# Mutations in a minibinder against a Verrucomicrobiota phosphoesterase

The target was a phosphoesterase from Verrucomicrobiota.

Target sequence: MSEHGIAVISDTHGKVPNRLLDHIASAEEIWHLGDVTRPDILIPIQNLGRPLFVVQGNCDPYGAWPKTRTLERNGFTFHLQHLPPHGFLPGVTAILYGHLHQPLDDDCQGTRALNPGAVTGPRNGSSSSFAWLRFPKPNQWSWEVEAI

Starting minibinder sequence: QPNRPSFDKDDGDRPRPGPRAELEAYAARLEAAIERQDRNGVPEQDLFIYAAYRRELEAVRQYLAENQ

Predicted structure:
């Protein structure tokens, strides 16, 4: 059974707790939506041996990561950015973003916009969290926020 | 500060055994990660990560050399 997924994390702000590593250990890929901040926190994530993609957050060192990435998985297209989306983005299944430190699932003028929450410093009464992006069947994807 | 190395930020309430020993340990972690990637090759998706480790290591080494 292929129940593994893509772990989507954001806003680590210089910390990767061991319990996060335990949660994402089975991920097929890890997508980091920015505000790493100290680059060495990526070392234990890289040591999982899975592809790791990072986009630039506002607290990251200047020019450390690409500002956006567009990734296609299982026929679905995801646009990764740190700051909240501004509007409709044609041709994508969802925009994935961070910054606000709380899990969100919104519609941005016809484009679905998803936030996995923050690993560090959750806001507005939320828990630290990340999200699983999974493809349980052809032509299906799912998004599930998981508390850390 | 976006232009400062990440290790030069105050991390708050933690007692300090001395900033030099912590920076030396940090440099060692970056060195090990860089060496591993040098041995294994650096995939295209890791180029930004690899560059960030190298940049940070250079900054730590320079700080240690200037602050003996």
């Amino acid at each position: 059974m292929s129940e593994h997924g893509i772990a989507v994390i954001s806003d680590t702000h210089g910390k990767v707790p061991n319990r996060l590593l335990d949660h994402i250990a089975s991920a097929e890929e890890i997508w980091h939506l920015g505000d790493v901040t100290r680059p060495d926190i990526l070392i234990p994530i890289q040591n999982l041996g899975r592809p790791l993609f990072v986009v630039q957050g506002n607290c990251d060192p200047y020019g450390a990561w690409p500002k956006t990435r567009t990734l296609e998985r299982n026929g679905f297209t995801f646009h990764l950015q740190h700051l909240p989306p501004h509007g409709f983005l044609p041709g994508v299944t969802a925009i994935l973003y961070g910054h606000l430190h709380q899990p969100l699932d919104d519609d941005c003028q016809g484009t679905r916009a998803l936030n996995p929450g923050a690993v560090t410093g959750p806001r507005n009464g939320s828990s630290s969290s990340f999200a699983w992006l999974r493809f349980p069947k052809p032509n299906q994807w799912s998004w599930e926020v998981e508390a850390i | 500060q976006p232009n400062r190395p990440s290790f030069d930020k105050d991390d708050g309430d933690r007692p300090r055994p001395g900033p030099r020993a912590e920076l030396e340990a940090y440099a060692a972690r970056l060195e090990a990660a860089i060496e591993r990637q040098d041995r294994n090759g650096v995939p295209e998706q890791d180029l930004f990560i690899y560059a960030a480790y190298r940049r940070e290591l250079e900054a730590v080494r320079q700080y240690l050399a200037e602050n003996q």

All structures and changes in binding described here were predicted by computation, and none was measured.

## Round 1: L30I

The binder mutation L30I was predicted to be tolerated, and the starting design remained the parent. In the binder's first helix, L30 lay against target D40, and isoleucine preserved that contact, as might be expected of an equally large aliphatic side chain. Elsewhere, binder Y53 lost its hydrogen bond to the backbone of target I43, with no evident net cost.

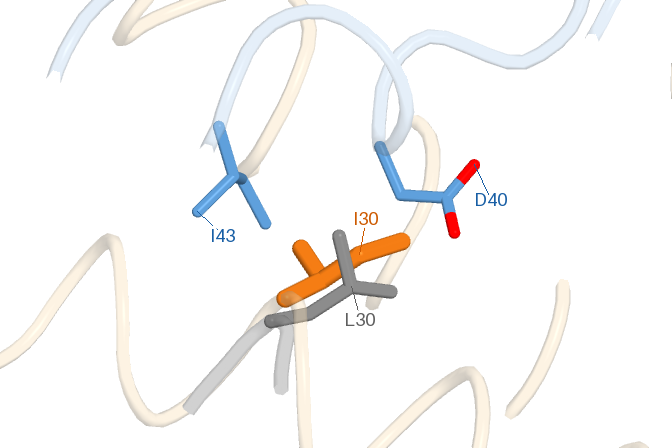
L30I beside target D40 and I43, with the old side chain in gray, the new one in orange and target residues in blue. Throughout, dashed lines are the polar contacts of just the one model drawn; the text follows the consensus of the predictions, so the two can differ.

## Round 2: A33I+Q37L

A33I+Q37L was computed to be highly unfavorable and was discarded. In the parent's first helix, A33 rested on target I43 and Q37 hydrogen-bonded to target Q46. The variant could not be placed reliably on the target. Isoleucine may have crowded a space suited to a methyl group, and the leucine side chain cannot form hydrogen bonds, but this round did not separate the two effects.

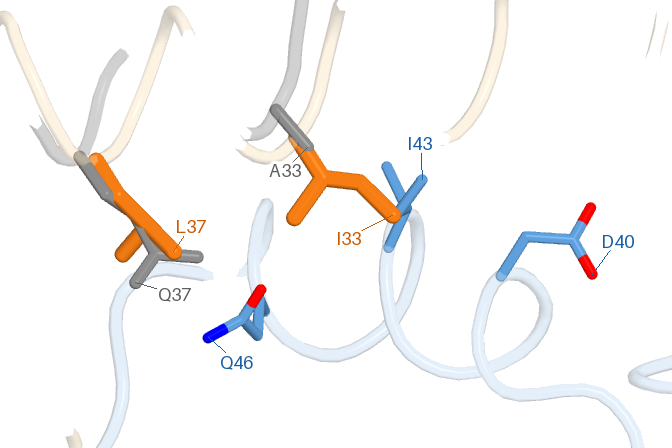
A33I+Q37L laid onto the parent's pose, with target D40, I43 and Q46.

## Round 3: L30V

L30V was predicted to be damaging, so leucine was retained. The parent's contact between binder L30 and target D40 gave way to an uncertain binding mode. Because isoleucine, also β-branched, had been tolerated, the shorter reach of valine was a likelier cause than its branching.

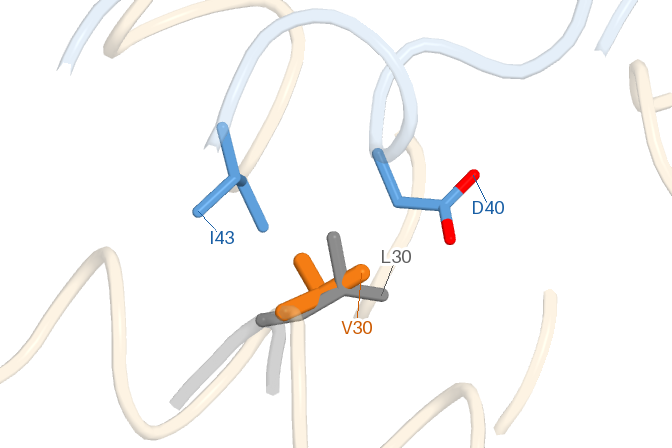
L30V superimposed on the parent's pose, near target D40 and I43.

## Round 4: S6I+Y53H

The pair S6I+Y53H was predicted to be severely damaging and was not kept. Binder S6, in a loop, had only grazed target T37, R38 and P39. By contrast, Y53 in the binder's second helix had sat against target P39, I43 and Q46, with hydrogen bonds to Q46 and the I43 backbone. No dependable complex emerged for the variant. The smaller histidine ring plausibly failed to span this site, although a contribution from S6I could not be excluded.

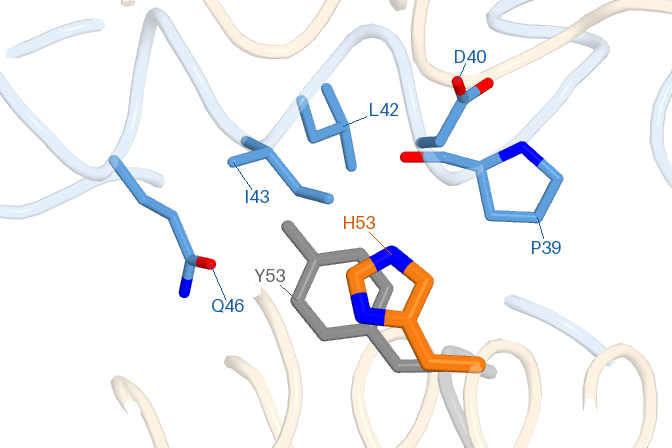
Y53H overlaid on the parent's pose, among target P39, D40, L42, I43 and Q46.

## Round 5: L30Q

Computed to be strongly unfavorable, L30Q was rejected. Binder L30 had leaned on target D40, whereas the glutamine variant had no well-defined position on the target. An amide could in principle hydrogen-bond to aspartate, yet the substitutions at this site together suggested a need for nonpolar bulk about the size of leucine.

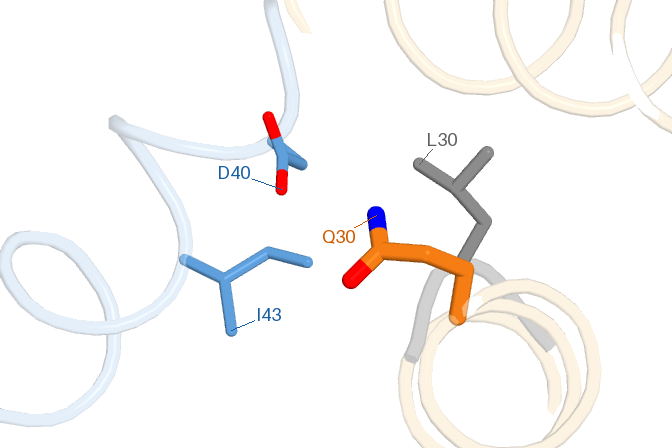
L30Q placed on the parent's pose, with target D40 and I43.

## Round 6: R36E

R36E was predicted to be advantageous, and the variant became the parent. R36, in the binder's first helix, had hydrogen-bonded to target N47, while glutamate made no persistent contact with the target. The contacts therefore did not explain the gain. Altered long-range electrostatics or an effect within the binder's own helix remained possibilities.

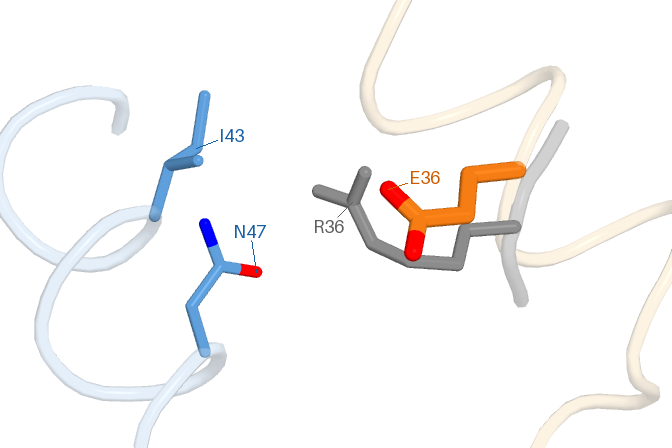
R36E with target I43 and N47.

## Round 7: F48D

F48D was computed to be neutral and was not adopted in this round. In the binder's second helix, F48 had lain against target W65 and P66. Aspartate still touched W65, lost P66 and formed a salt bridge with target R69. The new charge pair appeared roughly to compensate for the loss of aromatic surface.

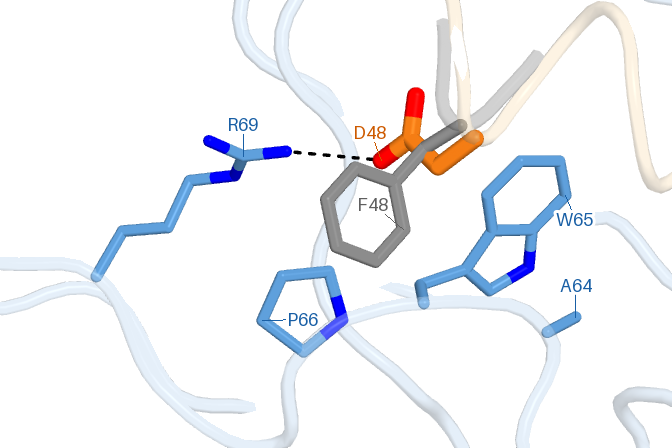
F48D alongside target A64, W65, P66 and R69.

## Round 8: D46H

The mutation D46H was predicted to be tolerated without benefit, leaving the parent unchanged. Binder D46, a loop residue, had made only marginal contact with target Q46. Histidine hydrogen-bonded to that glutamine and to the backbone of target L52, and also nestled against L52. In addition, binder Q45 gained contact with target F53, and binder I49 with target V54. The more extensive interface did not translate into better predicted binding in this background.

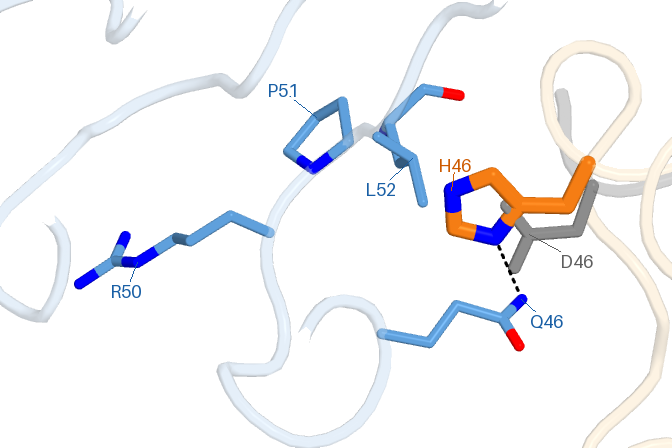
D46H with target Q46, R50, P51 and L52.

## Round 9: D13N

D13N was computed to be unfavorable and was dropped. The binder's loop residue D13 had brushed target H13, and asparagine had no consistent partner on the target. So faint a contact offered little explanation. The negative charge may have mattered at longer range or helped to shape the loop.

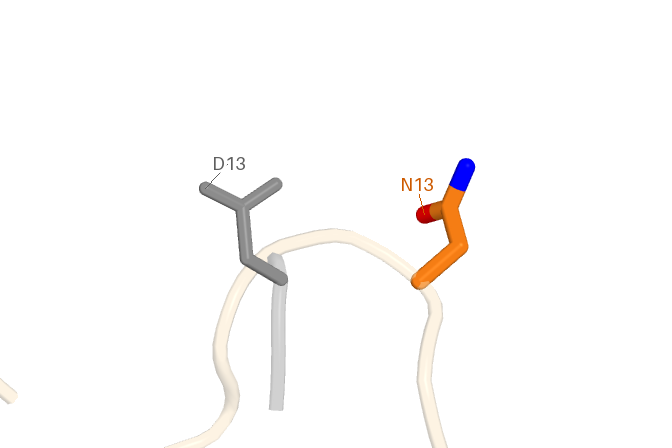
D13N with the parent binder laid onto the new pose and no target residue near enough to be drawn.

## Round 10: Q45E+F48D

In combination, Q45E+F48D was computed to be favorable, and both mutations joined R36E in the parent. Binder Q45, in the loop between the helices, had lightly touched target P51 and L52, and glutamate kept only the slight L52 contact. Binder D48 again replaced the phenylalanine's packing against target W65 and P66 with a W65 contact and a salt bridge to target R69.

Since F48D alone had been neutral in the same parent, the gain appeared to require Q45E, acting either independently or together with F48D. The sparse contacts of binder E45 did not reveal how.

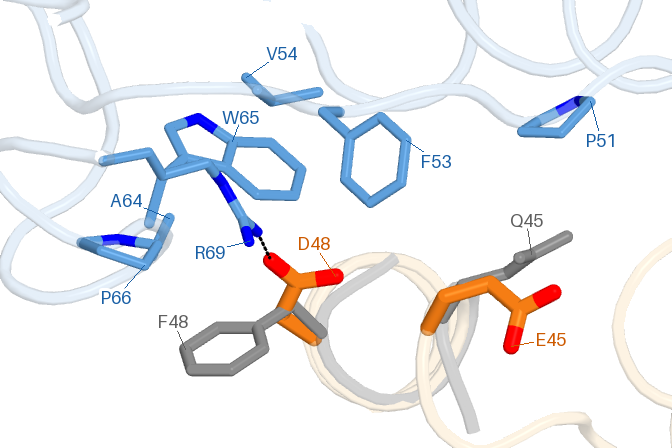
Q45E+F48D with target P51, F53, V54, A64, W65, P66 and R69.

## Round 11: R29I+E56K

R29I+E56K was predicted to be very damaging, and the parent was retained. R29, in the binder's first helix, had formed a salt bridge with target D40 despite lying near the positive charge of target R38. E56, in its second helix, had rested against target P39. The variant's placement was unreliable. Removing the salt bridge was a plausible cause, but the accompanying charge reversal could also have been responsible.

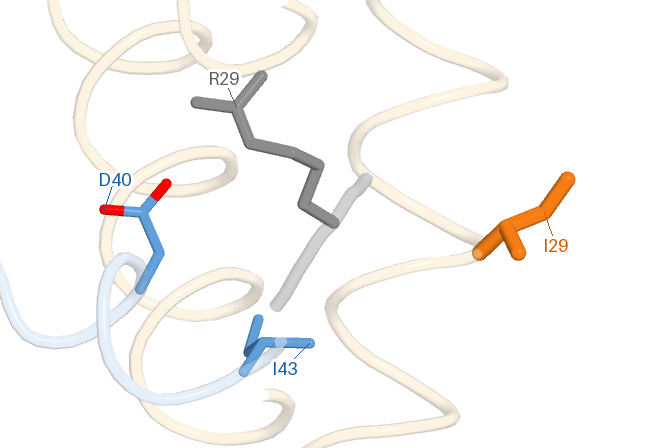
R29I laid onto the parent's pose, beside target D40 and I43.

## Round 12: Q37M

Q37M was computed to be highly unfavorable and was set aside. Binder Q37 had hydrogen-bonded to target Q46, and with methionine no convincing complex was obtained. Methionine is similar in length to glutamine but lacks its amide, which pointed to the polar interaction as the important feature. The result also suggested that losing Q37 could have sufficed for the outcome of round 2.

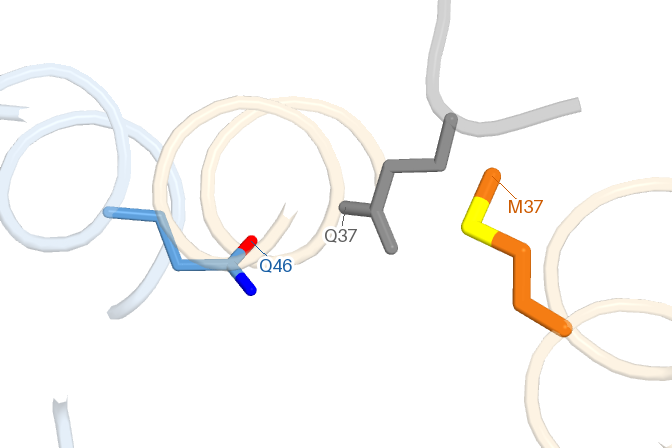
Q37M superimposed on the parent's pose, with target Q46.

## Round 13: Y26E

Predicted to be severely damaging, Y26E was not carried forward. In the binder's first helix, Y26 had packed against target R38 and D40, whereas the variant could not be positioned with confidence. Glutamate might have paired with R38, but it removed the aromatic surface and would have brought a negative charge near D40. Either change could have outweighed that attraction.

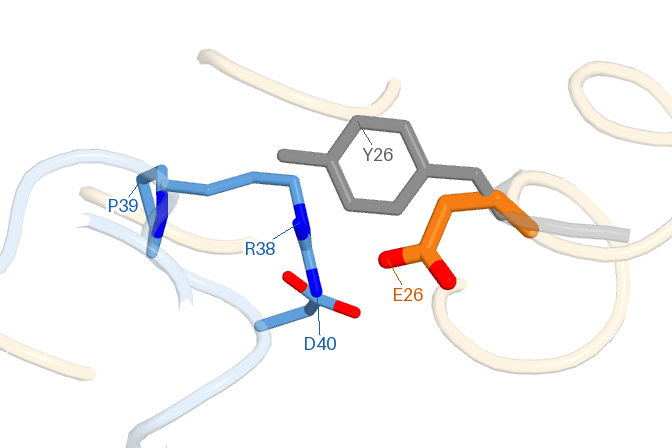
Y26E overlaid on the parent's pose, with target R38, P39 and D40.

## Round 14: Y26W+D46Y

The double mutation Y26W+D46Y was computed to be strongly unfavorable and was rejected. Binder Y26 had lain against target R38 and D40, and binder D46 had scarcely reached target Q46. The variant's binding mode was too uncertain for new contacts to be assigned. If tryptophan was responsible, position 26 needed the particular shape or hydroxyl of tyrosine as well as an aromatic ring. However, the tyrosine introduced into the loop might also have fitted poorly.

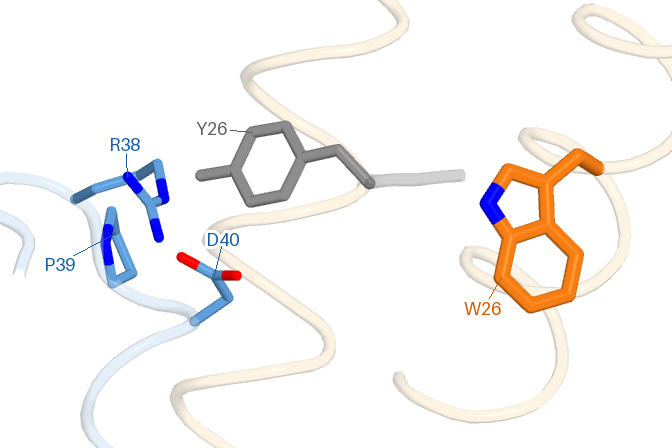
Y26W placed on the parent's pose, near target R38, P39 and D40.

## Round 15: Y53M

Y53M was predicted to be highly damaging, so tyrosine stayed. In this parent, binder Y53 contacted target P39, L42, I43 and Q46 while hydrogen-bonding to Q46 and the I43 backbone. The methionine variant gave no trustworthy arrangement on the target. A flexible hydrophobic side chain apparently could not replace a rigid ring tipped with a hydroxyl, an interpretation also consistent with the histidine-containing variant of round 4.

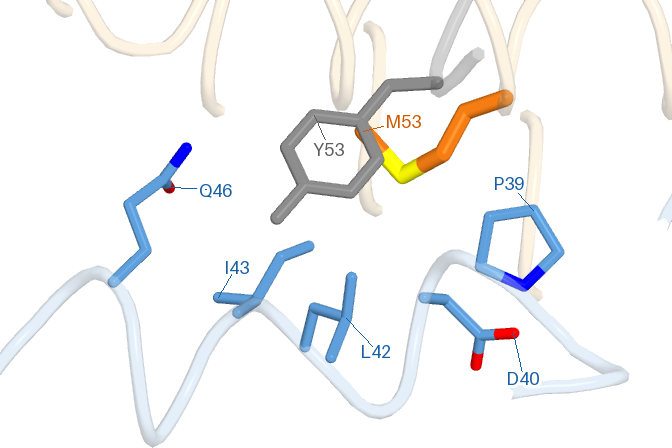
Y53M among target P39, D40, L42, I43 and Q46.

## Round 16: D46H

Introduced into the parent carrying R36E+Q45E+F48D, D46H was predicted to be advantageous and was kept. As in round 8, a glancing contact with target Q46 was replaced by hydrogen bonds to Q46 and the backbone of target L52, along with packing against L52. An imidazole ring suits such a site because it offers both polar nitrogens and a flat surface. Binder E45 also gained contact with target F53.

The histidine's contacts matched those of the earlier, neutral round and did not account for the different outcome. One possibility was that removing the charge of binder D46 became more useful once the nearby binder positions 45 and 48 were acidic.

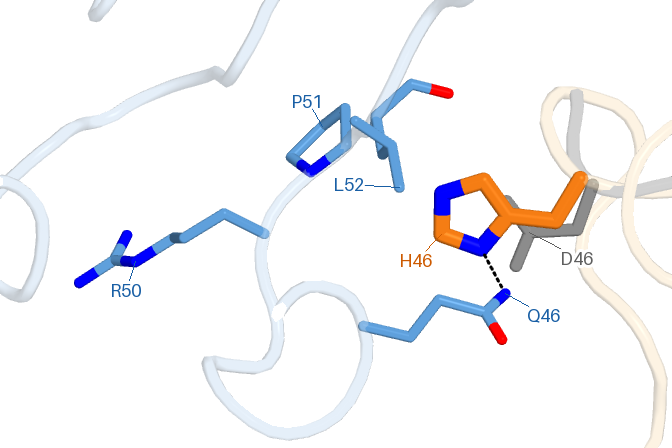
D46H beside target Q46, R50, P51 and L52.

## Final design

The best design overall carried R36E+Q45E+D46H+F48D. It was computed to be far more favorable than the starting design, and its interface was predicted with confidence.

Final sequence: QPNRPSFDKDDGDRPRPGPRAELEAYAARLEAAIEEQDRNGVPEEHLDIYAAYRRELEAVRQYLAENQ

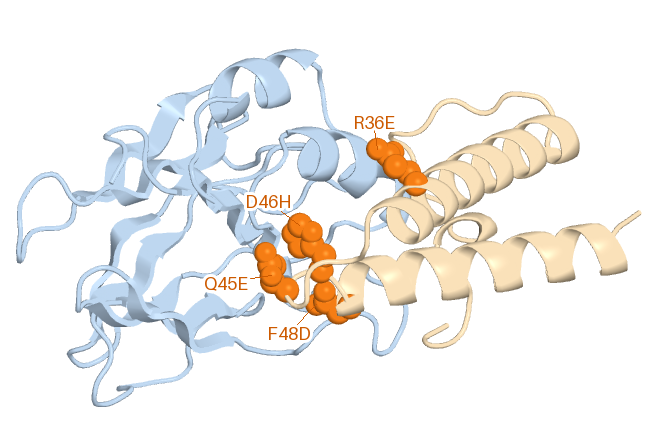
The whole final complex, with the target in pale blue, the binder in pale orange and side chains that differ from the start as orange spheres.

## What the predictions favored for this target

The predictions favored a binder anchored on the target helix spanning P39 to Q46. Binder position 53 called for tyrosine, which combined packing along this helix with hydrogen bonding. On the binder's first helix, the preferred residues were tyrosine at 26 against target R38 and D40, leucine or isoleucine at 30 against D40, and glutamine at 37 opposite target Q46. Binder R29, paired with target D40, and the small A33, against target I43, were also retained, although each was changed only alongside another mutation.

Beside this core, the favored binder had histidine at 46 to reach target Q46 and L52, aspartate at 48 to pair with target R69, and glutamate at 45 against target F53. These were best regarded as a set, since D46H and F48D were each neutral without the others. Glutamate at binder position 36 and aspartate at 13 were preferred for reasons the contacts left unclear. Binder I49, against target L42, L52 and V54, and binder A52, against target W65, supplied nonpolar packing but were never varied.

The predictions argued against shorter or polar side chains at binder position 30, nonpolar replacements for Q37, and loss of either interface tyrosine.